Q: The target is Ivy, an inhibitor of vertebrate lysozyme, from the Cyanobacteriota/Melainabacteria group. Its sequence is: MKTIKAFAVLGLLSILNACSGSAVAAENYPFEIKKANRAALRTYQKIVPATYMAMPWIYTLEGTSPPMSITKFKGKDFYYGSVCMPHNCGGNTVIFLIAKDASSAYGLLCSDSLTKGKEVEFGAHDDAAKKLMEKQLAN

The starting binder is a 115-residue nanobody, numbered sequentially along its chain: QVQLVESGGALVQPGGSLRLSCAASGFTDNDLPLRWYRQAPGKEREWVAGMYAPTGYKSYEDSVKGRFTISRDDARNTVYLQMNSLKPEDTAVYYCNVFDDDDYWGQGTQVTVSS

Where does it sit?

A: On a mostly helical site. Ivy offers a largely nonpolar patch from A50 to T60, the basic residues K34, R38 and R42, and the acidic E62. The structures and binding effects described here may be plausible, but all are computed rather than measured.

Q: What does P33N/G50Y, in CDR1 and CDR2, do?

A: It is strongly disfavored by the calculation. Binder P33 rests against Ivy's M53, A54 and Y59, while G50 only grazes A54. The variant cannot be placed reliably, so lost nonpolar contact and crowding by tyrosine are only possible explanations.

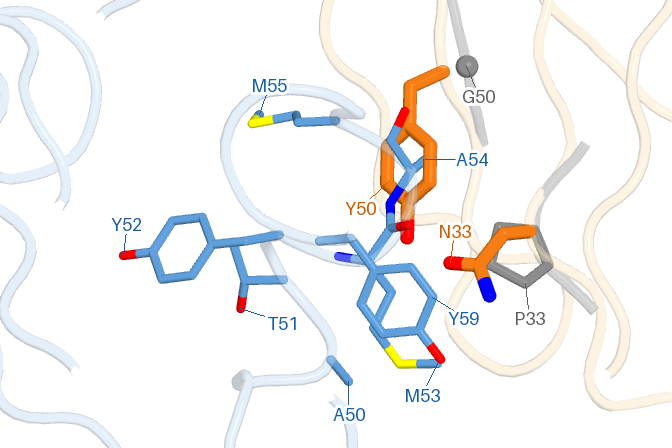
P33N/G50Y is overlaid on the earlier pose near Ivy's M53, A54 and Y59, with old side chains gray, new ones orange and target residues blue. Only one of the repeated predictions is pictured each time, with dashes for its possible hydrogen bonds; the text counts only contacts that most of the models share.

Q: And R35D, in CDR1?

A: It is predicted to bind far worse, so the starting design remains the current lead. The arginine lies against Ivy's P56; with aspartate, no dependable pose emerges. A short, charged side chain may suit this nonpolar patch poorly.

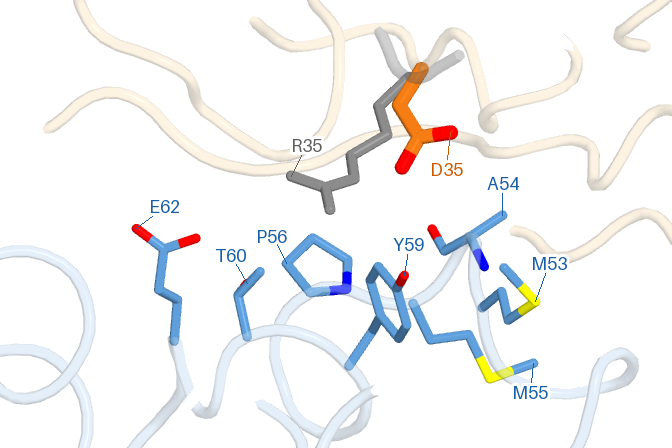
R35D is overlaid on the earlier pose near Ivy's P56 and E62.

Q: What about K58T/S59A, in CDR2?

A: The calculation favors it, and it becomes the current lead. Binder position 58 has no lasting contact either way. A59 touches Ivy's M55 as serine did, and may suit methionine better for lacking a hydroxyl. Elsewhere, binder D102 gains a salt bridge to Ivy's R38, and P33 loses Ivy's A54. Neither mutation can be credited alone.

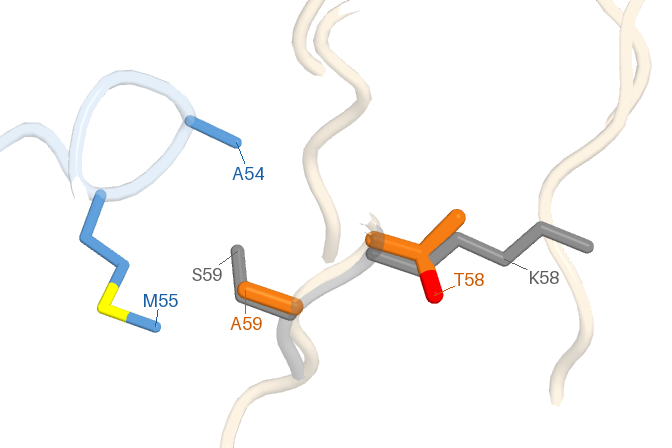
K58T/S59A is shown with Ivy's A54 and M55.

Q: How does P33W/F99Y, in CDR1 and CDR3, fare?

A: It is computed to be very unfavorable. W33 keeps proline's contacts with Ivy's M53 and Y59 and adds a hydrogen bond to the M53 backbone. Y99 keeps Ivy's K34 and T60 but trades L41 for a hydrogen bond to Q45. Binder Y52 also leaves Ivy's A50. The new polar bonds may not repay the lost packing.

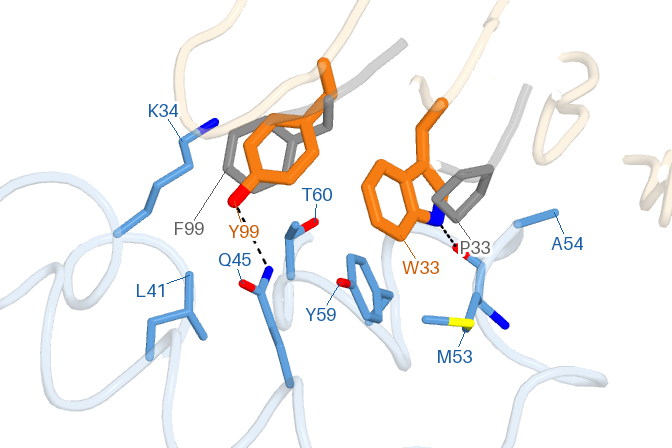
P33W/F99Y is shown with Ivy's L41, Q45, M53 and Y59.

Q: What happens with R35Y?

A: This variant is predicted to bind better and is carried forward. Tyrosine keeps the contact with Ivy's P56, adds A54 and hydrogen-bonds to the M53 backbone. Binder Y37 also gains a hydrogen bond to Ivy's E62. The ring plausibly covers nonpolar surface while its hydroxyl satisfies a backbone group.

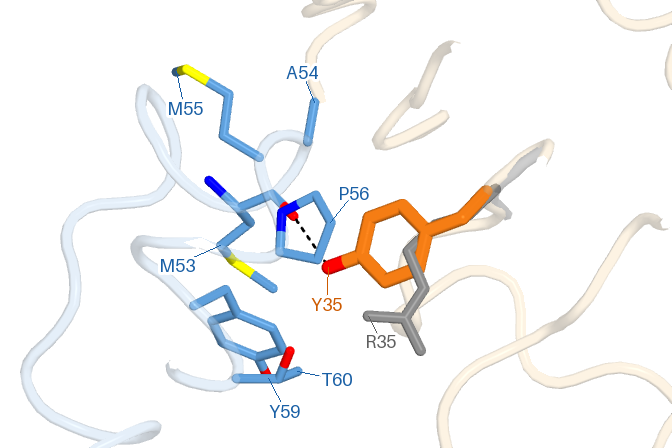
R35Y is shown near Ivy's M53, A54 and P56, with the old binder overlaid on the new pose.

Q: And L32Y/Y35R, both in CDR1?

A: That pair is disfavored by the calculation. L32 only brushes Ivy's R42, and Y32 finds no regular partner. R35 keeps Ivy's P56 and forms a salt bridge with E62, but gives up A54 and the M53 hydrogen bond. Undoing the previous gain is the likely cost.

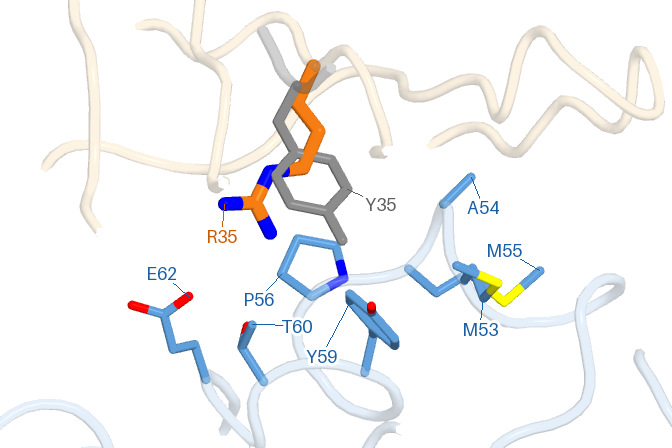
Y35R is shown with Ivy's M53, P56 and E62.

Q: What about Y35W?

A: Predicted binding is worse. Tryptophan touches more of Ivy, adding Y59 and T60, but its hydrogen bond goes to the backbone of A54 instead of M53. Binder P33 loses Ivy's M53, and Y37 and D101 lose their hydrogen bonds to Ivy's E62 and R38. The larger ring may unsettle the surrounding fit.

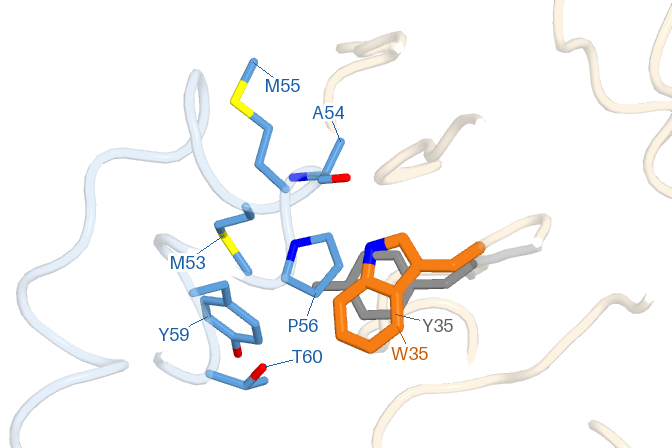
Y35W is shown with Ivy's A54, P56, Y59 and T60.

Q: What comes of A59V/D101Y, in CDR2 and CDR3?

A: The calculation strongly disfavors it. Valine keeps alanine's contacts with Ivy's A54 and M55, but Y101 loses the packing and backbone hydrogen bond that D101 makes with Ivy's R38. The nanobody shifts, and its D103 loses a salt bridge to Ivy's K34. Extra bulk at either position could be responsible.

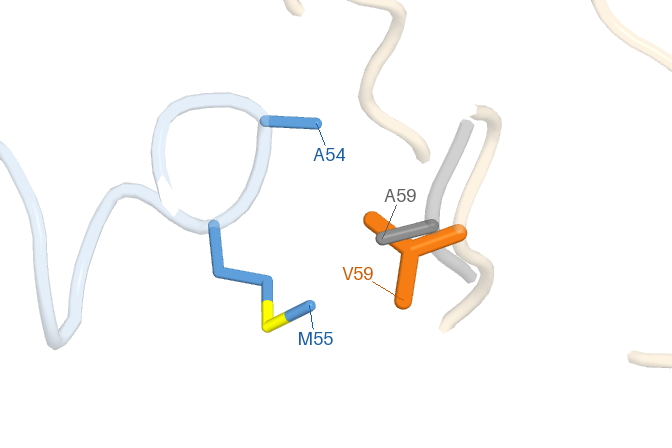
A59V is shown with Ivy's A54 and M55.

Q: And D103V, in CDR3?

A: It is computed to be about neutral, so the current lead stays. The salt bridge to Ivy's K34 gives way to a glancing contact. That bridge apparently adds little, as is common for charge pairs that compete with water.

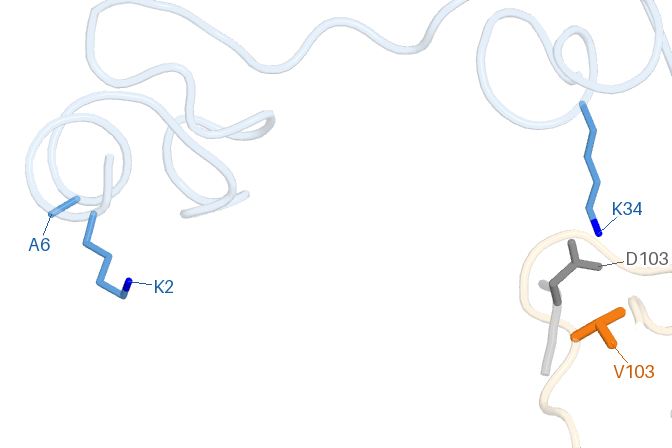
D103V is shown with Ivy's K2, A6 and K34.

Q: How about Y35R/D100T, in CDR1 and CDR3?

A: It is predicted to bind much worse. Of tyrosine's partners on Ivy, arginine retains only P56, and binder A59 loses Ivy's A54. Position 100 merely exchanges a faint contact with Ivy's K34 for one with R38, so losing tyrosine seems the likelier cause.

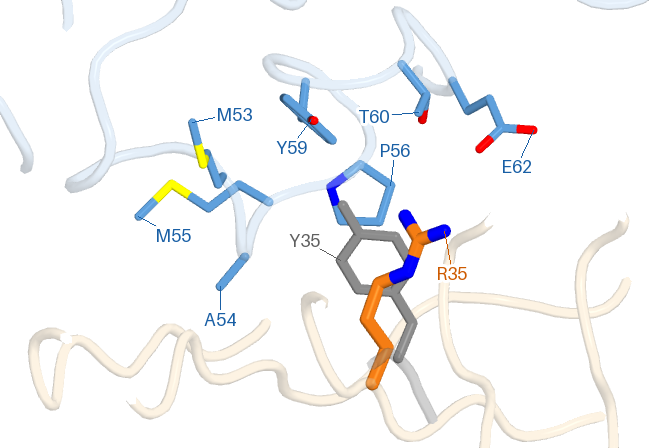
Y35R is shown with Ivy's M53, A54 and P56.

Q: What does D101G/Y104M do in CDR3?

A: Predicted binding is essentially unchanged, and the pair is not kept. Glycine loses aspartate's packing against Ivy's R38 but preserves the backbone hydrogen bond, which needs no side chain. Y104 hardly reaches Ivy's T3, and M104 has no consistent contact.

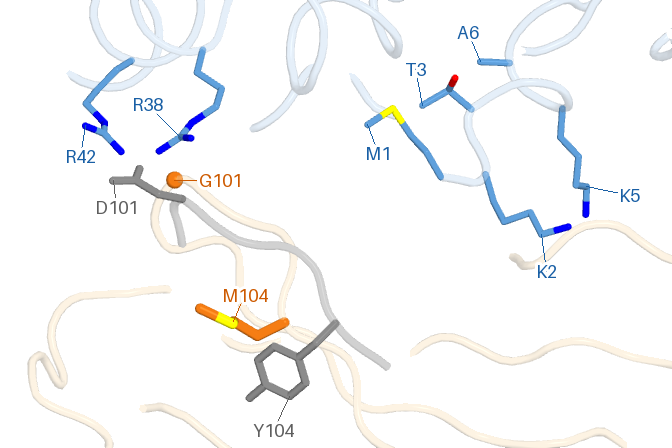
D101G/Y104M is shown with Ivy's T3, R38 and R42.

Q: And Y35H/F99V?

A: The computed effect is highly unfavorable. In the current lead, Y35 engages Ivy's M53, A54 and P56, while F99 lies against Ivy's K34, Q45 and T60. Shrinking both may remove too much packing, though the variant's pose is too uncertain to tell.

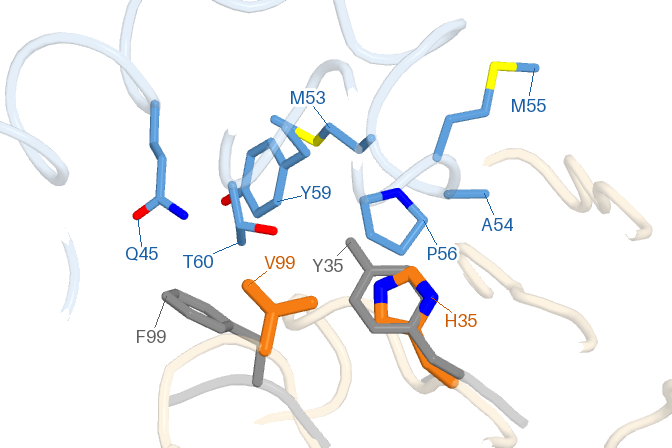
Y35H/F99V is shown with Ivy's Q45, M53, P56 and T60.

Q: What about Y52L/D100Q, in CDR2 and CDR3?

A: It is favored by the calculation and becomes the current lead. Leucine touches Ivy's A50 and M53 just as tyrosine did, and Q100 drops a marginal contact with Ivy's K34. Other contacts disappear, including binder Y37's bond to Ivy's E62, so the contacts do not explain the gain.

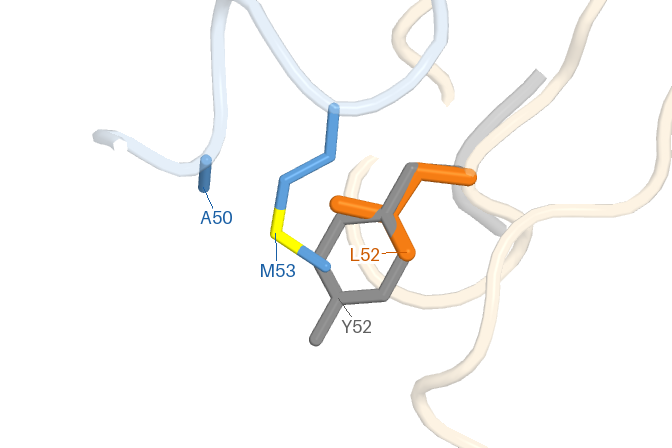
Y52L is shown with Ivy's A50 and M53.

Q: How does Y57I/Q100T, in the same loops, compare?

A: It is predicted to bind worse. Isoleucine keeps tyrosine's contacts with Ivy's A50 and T51, and T100 adds a backbone hydrogen bond to Ivy's K34, but binder L52 loses A50. The broad ring at 57 may support this corner better, though neither mutation is seen alone.

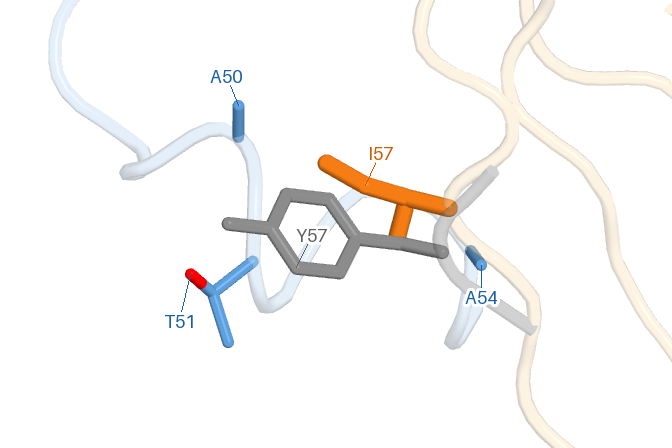
Y57I is shown with Ivy's A50, T51 and A54.

Q: And Y35R by itself?

A: It is computed to be strongly unfavorable. Arginine keeps Ivy's P56 and pairs with E62, but the M53 hydrogen bond and A54 contact vanish, and the nanobody moves. Here the cost belongs to position 35 alone, suggesting that a salt bridge cannot replace tyrosine's fit.

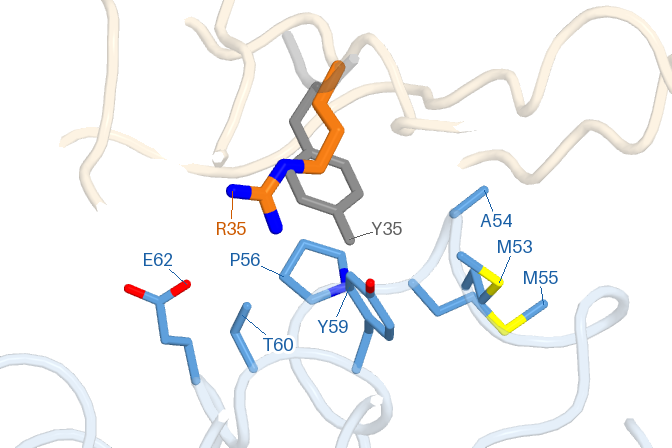
Y35R is shown with Ivy's M53, A54, P56 and E62.

Q: Which design comes out best overall?

A: The one carrying R35Y/Y52L/K58T/S59A/D100Q. It is predicted to bind far better than the start, with a confidently modelled interface. Its sequence is: QVQLVESGGALVQPGGSLRLSCAASGFTDNDLPLYWYRQAPGKEREWVAGMLAPTGYTAYEDSVKGRFTISRDDARNTVYLQMNSLKPEDTAVYYCNVFQDDDYWGQGTQVTVSS

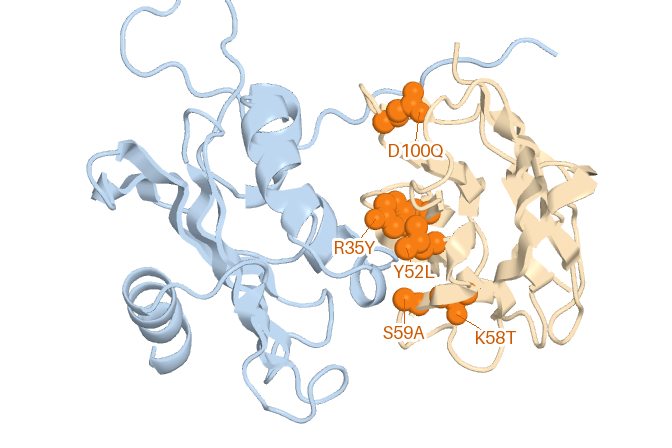
The final complex shows Ivy in pale blue and the nanobody in pale orange, with side chains that differ from the start as orange spheres.

Q: What does this target want from a binder?

A: The predictions favor well-fitted cover for its nonpolar patch, most clearly tyrosine at binder position 35, which meets Ivy's A54, P56 and the M53 backbone. Binder P33, W47, L52, Y57 and a small A59 complete that cover, while F99 lies against Ivy's K34 and L41. Support for those residues is less direct, coming from contacts or paired mutations.

Among polar contacts, binder D62 bonds to Ivy's N88, and the backbone at 101 bonds to Ivy's R38, while the acidic side chains at 101 and 103 appear replaceable. The predictions disfavor charge or tryptophan at 35, and the paired mutations that replace P33, Y57 or F99 or enlarge 59 and 101. Extra hydrogen bonds and salt bridges do not reliably improve predicted binding when existing packing is lost.